Scientist: The target is a pirin family protein from Pseudomonadota, or possibly one domain of it: MIHIHTSSSVPEGHHVRVNRLMPVPGLRNFDPFVLWDHFDISSGGFPAHPHRGFEAITYMFAGGMQHKDNLGNEGTVHAGGAQRFTAGRDIEHSEMPDQHAEGIQLWINLPQRQKLIAPSYQQVEKADIIETSENGIRTSHIVGKQGAIQLQTDVEYLDIHMQTGSSLQREIPSGMRGFIYVLQGELSLSQHRLSINQAALIELETSLVIKAHCEVHLMWCFGQPLHQPIFQHGPFVD

The starting nanobody is: QVQLQESGGGLVQAGGSLRLSCAASGSIKSFDSMGWYRQAPGKQREFVAISVKKDTYIAGSVKGRFTISRDNAKNTVYLQMNSLEPEDTAVYYCNVEADFETYWGQGTQVTVSA

Co-folded model of the target and the binder:
């Protein structure tokens, strides 16, 4: 089952606008995923704020994003790198651009049994992220079997670049649901065409065949559904 | 769609107390969260306190001195600030969220003199 959804430009943080796939009124979450924002900012940012009950990944396309938190972690992740925080019981952090920052913020719900775990942080650089290349398709493995970032939940999260005319056939890990999100170009998936800021939300499929009509940049984001109620209230996911 | 009116700021001596209020008006009848941020001159805006449903969270830097409460019937959030220090001097901003949209107030000045 495949459903197309277009992200919306929304205000966020301080003087920031993002392209948000979820949460929005028409797509509040997609278990296990509870937030997806594409940011491209040169001023403002995300002042110190609290979180609990989920894990978040910031994956960078360009520039740098400065992270500071109340656990004493401090660092800047640059293009091709990623950082993850686990908010479990709680965390306070800020995220500010180092002059410019473009990337993705992804939130993944924690199962109820893990919502009180201690907070933690992981940062990886571009060099720590495995990149594979075949048949005109370049894939960076952020989370999953070859992924550099560790989560409490079972997720496959990939950055995929496709040359014009290339075709990707990829199996979806058993039981996972998720989406692909187009950042650049136009592609075909089944009888659907997708372009910039569109996602294909996918469930009950075992594989996808994606055909690039030009140079394509997309994110691949799949995870095991938790089958638990999601109570999202601003920065908290209970 | 939402109008936020902060009040209660002013000048106070160190060790004193202030109570800030933020009343939300407009077409939205309820809010997922209501809270407070602050921005000192030359610094980034920072989190102070948030009320989410019946839960509250207070920033570590003011925990034990500040408390937050809200009156859902009036769509008003309050920040009680006790044992104020000169480092608490900032513009305090109300922030609310409804239906995944965030709204900011214009801010109220709090000045704590030594």
């Amino acid at each position: 089952m495949i459903h197309i959804h277009t992200s919306s430009s929304v205000p966020e943080g301080h003087h920031v606008r993002v392209n948000r796939l979820m949460p929005v009124p028409g797509l509040r979450n997609f278990d296990p995923f509870v937030l997806w924002d594409h940011f491209d900012i040169s001023s403002g940012g995300f002042p110190a704020h609290p979180h609990r009950g989920f894990e978040a990944i910031t994956y960078m396309f360009a520039g740098g994003m400065q992270h500071k938190d109340n656990l004493g972690n401090e660092g800047t992740v640059h293009a091709g790198g990623a950082q993850r925080f686990t908010a479990g019981r709680d965390i306070e952090h800020s995220e500010m651009p180092d002059q410019h920052a473009e990337g993705i913020q992804l939130w993944i719900n924690l199962p109820q049994r893990q919502k009180l775990i201690a907070p933690s942080y992981q940062q990886v650089e571009k060099a720590d992220i495995i990149e594979t290349s075949e048949n005109g398709i370049r894939t960076s493995h952020i989370v999953g079997k070859q992924g550099a970032i560790q989560l409490q939940t079972d997720v496959e999260y990939l950055d995929i670049h496709m040359q014009t005319g290339s075709s990707l056939q990829r199996e979806i890990p058993s039981g996972m649901r998720g989406f692909i999100y187009v950042l650049q170009g136009e592609l075909s998936l089944s009888q659907h065409r997708l372009s910039i800021n569109q996602a294909a939300l996918i469930e009950l499929e075992t594989s996808l065949v994606i055909k690039a009509h030009c140079e394509v940049h997309l994110m691949w984001c799949f995870g095991q559904p938790l089958h638990q109620p999601i109570f999202q209230h601003g920065p908290f996911v209970d | 769609q939402v109008q936020l009116q902060e009040s209660g700021g002013g000048l106070v001596q160190a060790g004193g107390s202030l109570r800030l209020s933020c009343a939300a008006s407009g077409s939205i009848k309820s809010f997922d969260s209501m809270g407070w941020y602050r921005q000192a001159p030359g610094k980034q805006r920072e989190f102070v306190a948030i009320s989410v449903k019946k839960d509250t969270y207070i920033a570590g830097s003011v925990k034990g001195r500040f408390t937050i409460s809200r009156d859902n019937a009036k769509n008003t959030v309050y920040l009680q600030m006790n044992s104020l220090e000169p480092e608490d001097t900032a513009v305090y901003y109300c922030n609310v969220e409804a239906d995944f949209e965030t709204y900011w107030g214009q801010g109220t000045q709090v000045t704590v003199s030594a």

Colleague: All the structures and outcomes we discuss are model predictions rather than measurements.

Scientist: Numbering sequentially along each chain, what happens with isoleucine in place of the binder's Val52, in CDR2, and tyrosine in place of Phe100, in CDR3?

Colleague: The predicted effect is negative. Neither the starting design nor this variant has a reliable placement on the target, so contacts cannot explain it. The starting design remains the parent.

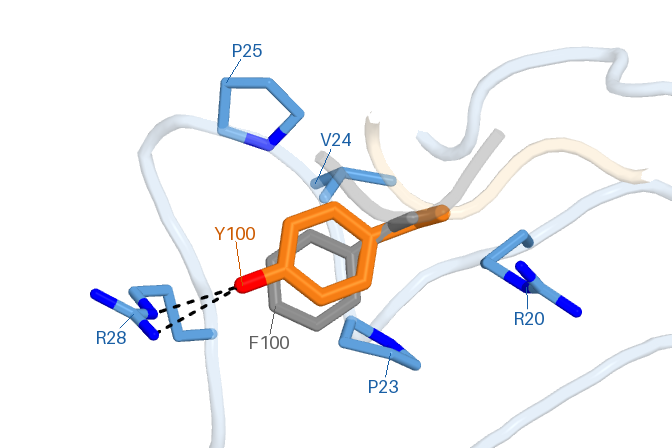
Tyrosine in place of Phe100 near target Pro23, Val24, Pro25 and Arg28, with the old side chain gray, the new one orange and target residues blue. Dashes in these pictures mark polar contacts in a single prediction; a bond that most other predictions lack is treated as absent in the text.

Scientist: What about phenylalanine in place of Glu97 and leucine in place of Phe100, both in CDR3?

Colleague: Computed binding goes up, and a definite pose emerges. Phe97 rests on target Gly234, while Leu100 lies against target Pro23, Val24, Pro25 and Arg28. Nonpolar side chains plausibly suit an exposed glycine backbone and a proline-rich loop, though neither swap can take sole credit. This becomes the parent.

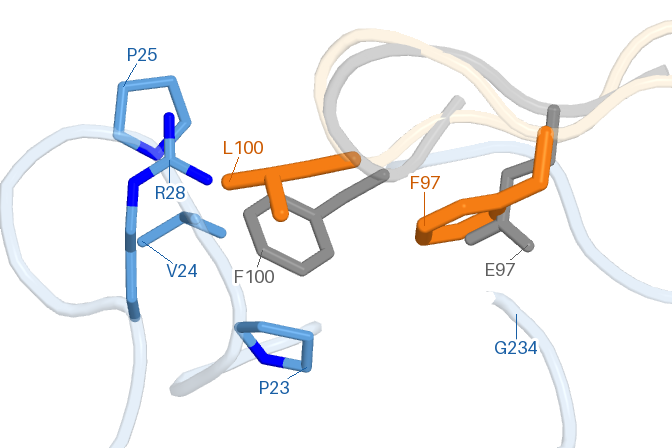
Phenylalanine in place of Glu97 and leucine in place of Phe100, with target Pro23, Val24, Pro25, Arg28 and Gly234.

Scientist: Suppose we put glutamate in place of Phe97, phenylalanine in place of Leu100 and, in CDR2, arginine in place of Asp55.

Colleague: That is predicted to be very damaging, and the pose becomes uncertain again. The parent's Asp55 forms a salt bridge with target Arg52, which an arginine might repel. Both CDR3 swaps are also undone, so the blame cannot be assigned.

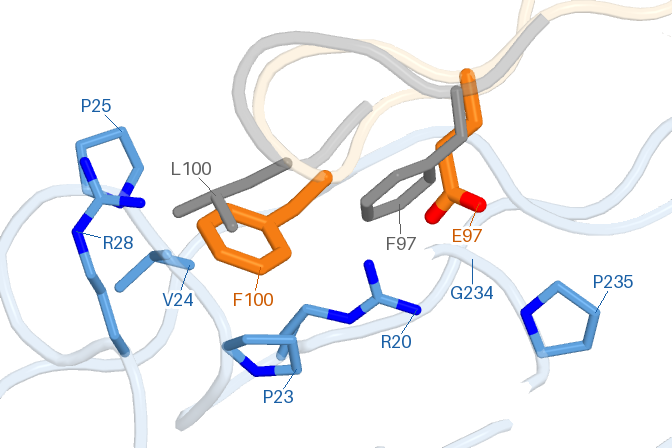
Phenylalanine in place of Leu100 and glutamate in place of Phe97, near target Pro23, Val24, Pro25, Arg28, Gly234 and Pro235.

Scientist: And glutamate in place of Asp55, phenylalanine in place of Tyr57 and aspartate in place of Phe97?

Colleague: Computed binding drops sharply, with no dependable pose. In the parent, CDR2's Tyr57 touches target Pro50, Glu92 and Phe236 and hydrogen-bonds to Glu92. Phenylalanine lacks the hydroxyl for that, while Asp97 replaces the ring over Gly234 with a charge. Either could matter, as could lengthening the acid at 55.

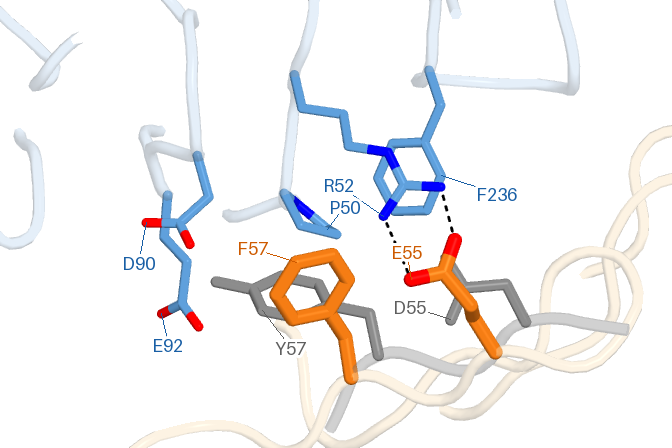
Phenylalanine in place of Tyr57 and glutamate in place of Asp55, near target Pro50, Arg52, Asp90, Glu92 and Phe236.

Scientist: Staying within CDR2, how about glutamine in place of Val52, serine in place of Lys53 and glutamate in place of Asp55?

Colleague: The combination is computed to be strongly unfavorable. The parent's Val52 sits against target His233 and Phe236, and Lys53 against His233. The variant has no convincing placement, perhaps because it gives up that packing or disturbs the salt bridge to target Arg52.

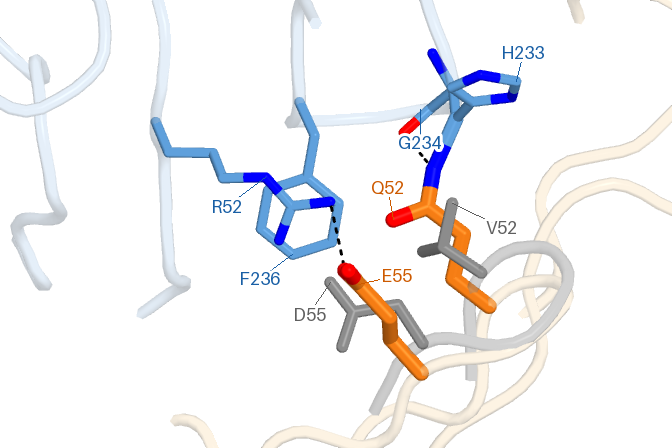
Glutamine in place of Val52 and glutamate in place of Asp55, near target Arg52, His233, Gly234 and Phe236.

Scientist: What does phenylalanine in place of Asp32, in CDR1, do together with tryptophan in place of Asp55?

Colleague: The predicted effect is strongly negative, leaving the pose unresolved. Asp32 only grazes target His233 in the parent, while Asp55 holds the salt bridge. Two large rings may be hard to accommodate in this parent's arrangement.

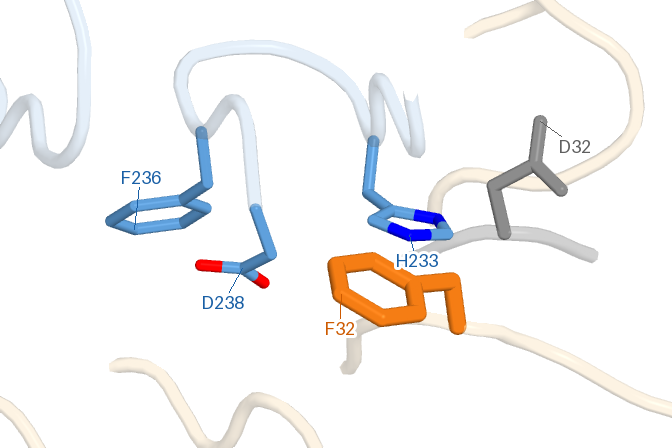
Phenylalanine in place of Asp32, near target His233, Phe236 and Asp238.

Scientist: How about tryptophan in place of Asp55 with alanine in place of Val52 and glycine in place of Ala98?

Colleague: Computed binding rises substantially, and the pose shifts. Trp55 trades the salt bridge for packing against target Arg52 and Phe236; its broad ring suits both a flat guanidinium group and another aromatic. Ala52 gives up valine's contacts, and Gly98 brushes target Gln232 through Gly234, where alanine had no steady contact. The smaller residues may make room for the shift, though no swap is isolated.

Elsewhere, binder Phe31 reaches target Phe231, and Gln44 reaches His14 and Pro47. The binder's Tyr37, Arg45 and Phe47 lose contacts with target His49, Pro47 and Ala48, respectively. All three swaps carry forward.

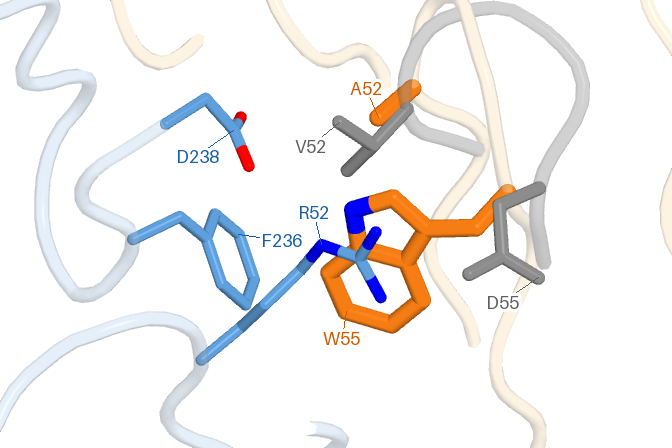
Tryptophan in place of Asp55 and alanine in place of Val52, with the parent overlaid on the variant beside target Arg52, Phe236 and Asp238.

Scientist: What about threonine in place of Phe97, on its own?

Colleague: It is predicted to be highly damaging. The parent's Phe97 now spans target His233, Gly234, Pro235 and Phe236, and with threonine no trustworthy pose remains. A short, polar side chain probably cannot cover that stretch.

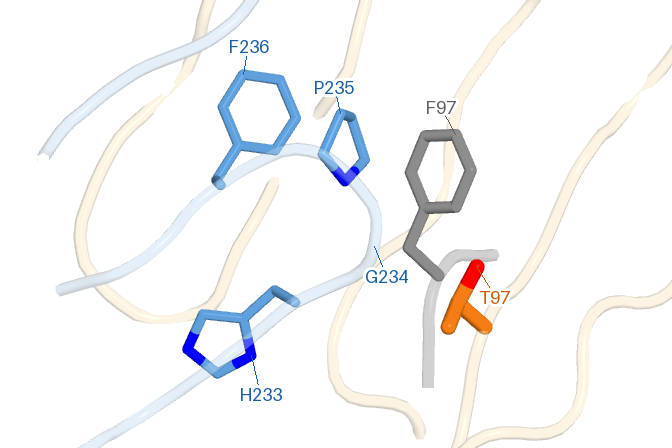
Threonine in place of Phe97, near target His233, Gly234, Pro235 and Phe236.

Scientist: And phenylalanine in place of Asp32, this time alone?

Colleague: The predicted effect is strongly positive, giving a new parent. Asp32 had no steady contact; Phe32 skims target His233, and neighboring Phe31 gains packing on target Gln232. Those modest changes hardly explain so large a gain, although the ring might help position CDR1. Both Phe32 and Trp55 were in an unfavorable variant with Val52 and Ala98, so their value appears to depend on their surroundings.

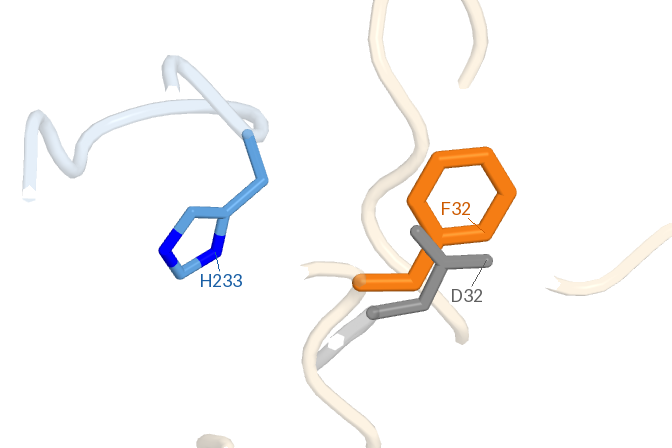
Phenylalanine in place of Asp32, beside target His233.

Scientist: What comes of tyrosine in place of Trp55, aspartate in place of Phe97 and alanine in place of Gly98?

Colleague: Computed binding falls steeply, and the placement is unreliable. Besides its packing, the parent's Trp55 hydrogen-bonds to target Asp238, a geometry tyrosine may not reproduce. Alanine might crowd the close approach at 98, but losing Phe97 could be enough by itself.

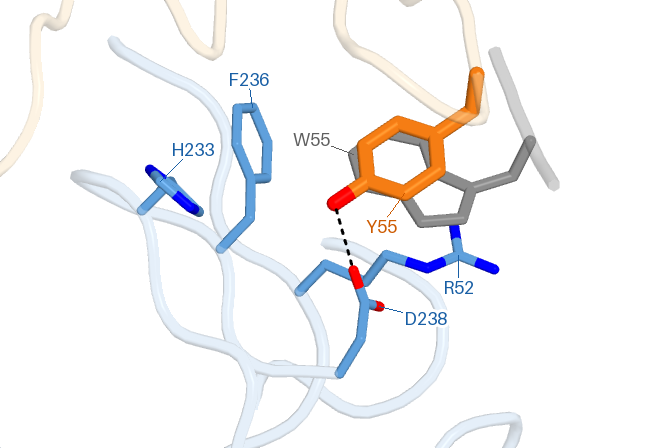
Tyrosine in place of Trp55, near target Arg52, His233, Phe236 and Asp238.

Scientist: How does leucine in place of Phe97 fare?

Colleague: It is computed to be unfavorable, though less so than threonine was. Leu97 still contacts target His233, Gly234 and Phe236 but misses Pro235. Binder Phe31 also loses its packing on Gln232 and His233, and Tyr57 its hydrogen bond to target Asn70. Nonpolar bulk seems to preserve the pose, with a flat ring fitting better.

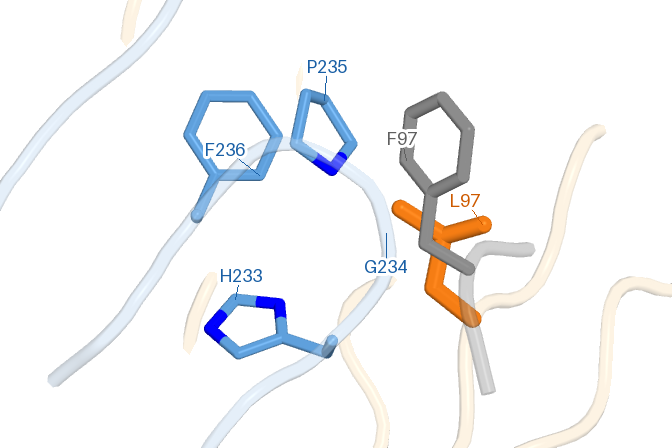
Leucine in place of Phe97, with target His233, Gly234, Pro235 and Phe236.

Scientist: Consider tryptophan in place of Phe31, leucine in place of Ile58 and glycine in place of Ala59.

Colleague: Computed binding goes down. Trp31 keeps target Phe231 and His233 but loses Gln232, so the larger ring may fit less well. In CDR2, Leu58 newly grazes target Glu92, and Gly59 does so just as alanine did. Binder Asp99 gains packing on target Arg28, but the parent stays ahead.

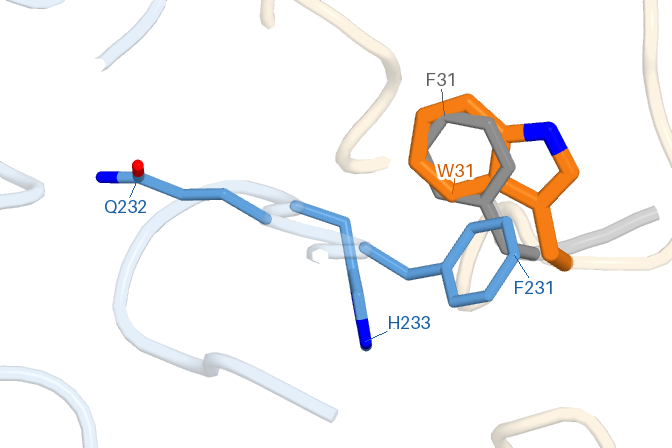
Tryptophan in place of Phe31, with target Phe231, Gln232 and His233.

Scientist: What about proline in place of the binder's Ala52?

Colleague: That swap is predicted to be severely damaging. Alanine only brushes target His233, whereas proline packs against Phe236, and binder Ser33, Phe47 and Tyr57 gain contacts too. However, Trp55 loses both its Phe236 packing and its Asp238 hydrogen bond, and Phe31 loses Gln232. The rigid proline may reshape CDR2 at the expense of more valuable interactions.

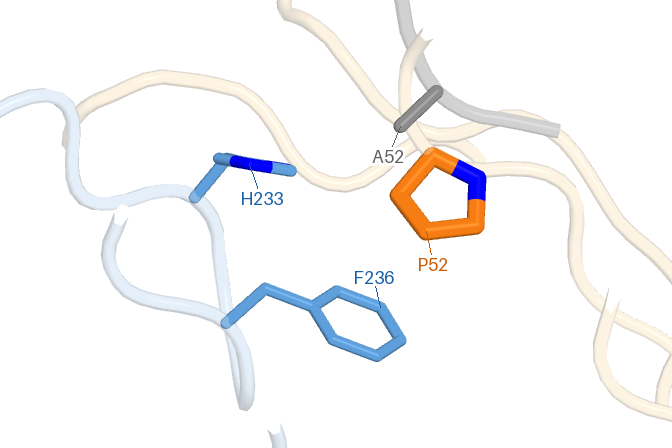
Proline in place of Ala52, with target His233 and Phe236.

Scientist: And glutamate in place of Phe97, alanine in place of Gly98 and phenylalanine in place of Leu100?

Colleague: The predicted effect is heavily negative, with no credible pose. This restores the starting CDR3, removing the ring over target His233 through Phe236 and the leucine against the Pro23 loop. The retained CDR1 and CDR2 swaps apparently cannot compensate.

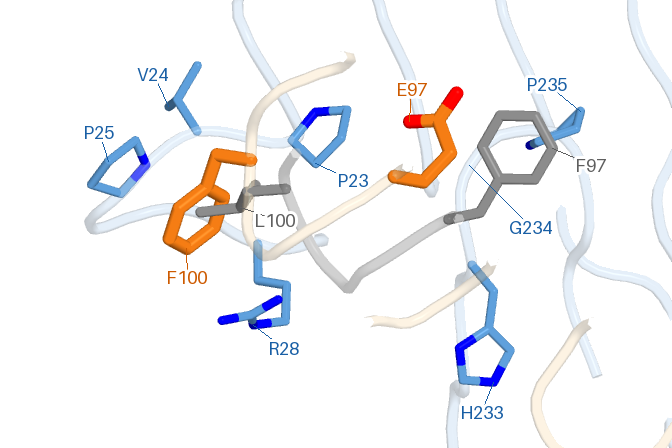
Phenylalanine in place of Leu100 and glutamate in place of Phe97, near target Pro23, Val24, Pro25, Arg28, His233, Gly234 and Pro235.

Scientist: What happens with leucine in place of Phe31, lysine in place of Ala52 and methionine in place of Ile58?

Colleague: Together they are computed to be very unfavorable. Lys52 adds a salt bridge to target Asp238, hydrogen bonds to His233 and the Phe231 backbone, and packing on His233 and Phe236. Yet Leu31 only skims Phe231 and His233, and Met58, like isoleucine, has no steady contact. Despite some other gains, hydrogen bonds disappear from binder Ser33 to His233, Trp55 to Asp238 and Gly60 to Glu92. Lysine may be competing for partners the binder already uses.

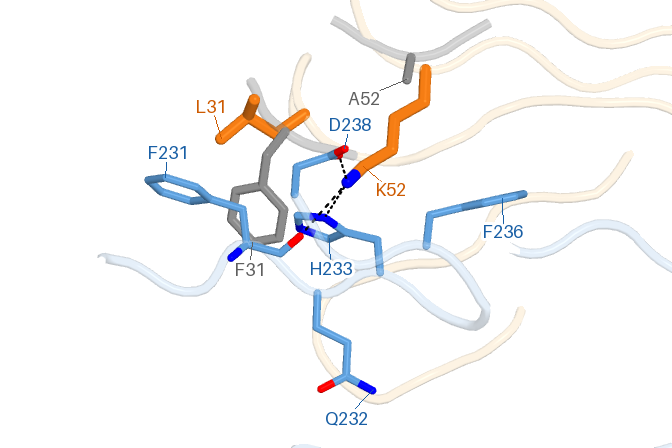
Lysine in place of Ala52 and leucine in place of Phe31, with target Phe231, Gln232, His233, Phe236 and Asp238.

Scientist: Which design comes out best overall?

Colleague: The parent carrying Phe32, Ala52, Trp55, Phe97, Gly98 and Leu100. Its computed binding far exceeds the starting design's, and its interface is confidently predicted: QVQLQESGGGLVQAGGSLRLSCAASGSIKSFFSMGWYRQAPGKQREFVAISAKKWTYIAGSVKGRFTISRDNAKNTVYLQMNSLEPEDTAVYYCNVFGDLETYWGQGTQVTVSA

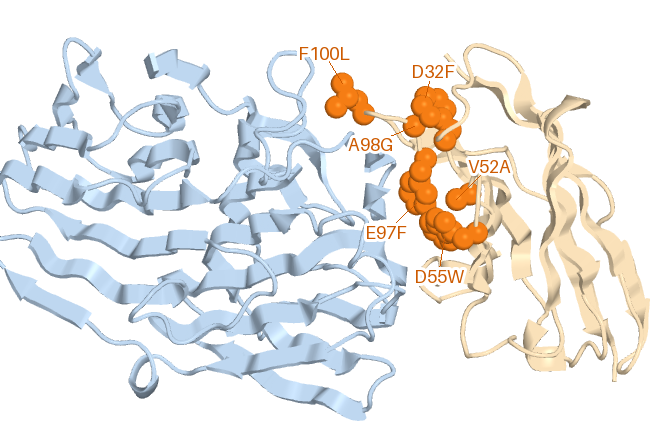
The final complex, with the target pale blue, the binder pale orange and side chains that differ from the start as orange spheres.

Scientist: So what does this target want from a binder?

Colleague: The predictions favor aromatic coverage of its stretch from Phe231 to Phe236. Binder Phe97 has the clearest support, with Phe31 covering the start of that stretch and Trp55 spanning target Arg52 and Phe236 while hydrogen-bonding to Asp238. Phe32 helps in this setting despite little direct contact, and small residues at binder positions 52 and 98 accompany the preferred pose.

Around that core, the best design places Leu100 on the target's Pro23 loop, Asp99 in a salt bridge with Arg28, Ser33 in a hydrogen bond with His233, and Tyr57 against Pro50 with hydrogen bonds to Asn70 and Glu92. The predictions argue against smaller or polar side chains at 97, proline at 52, and added contacts that cost Trp55 or Phe31 their own.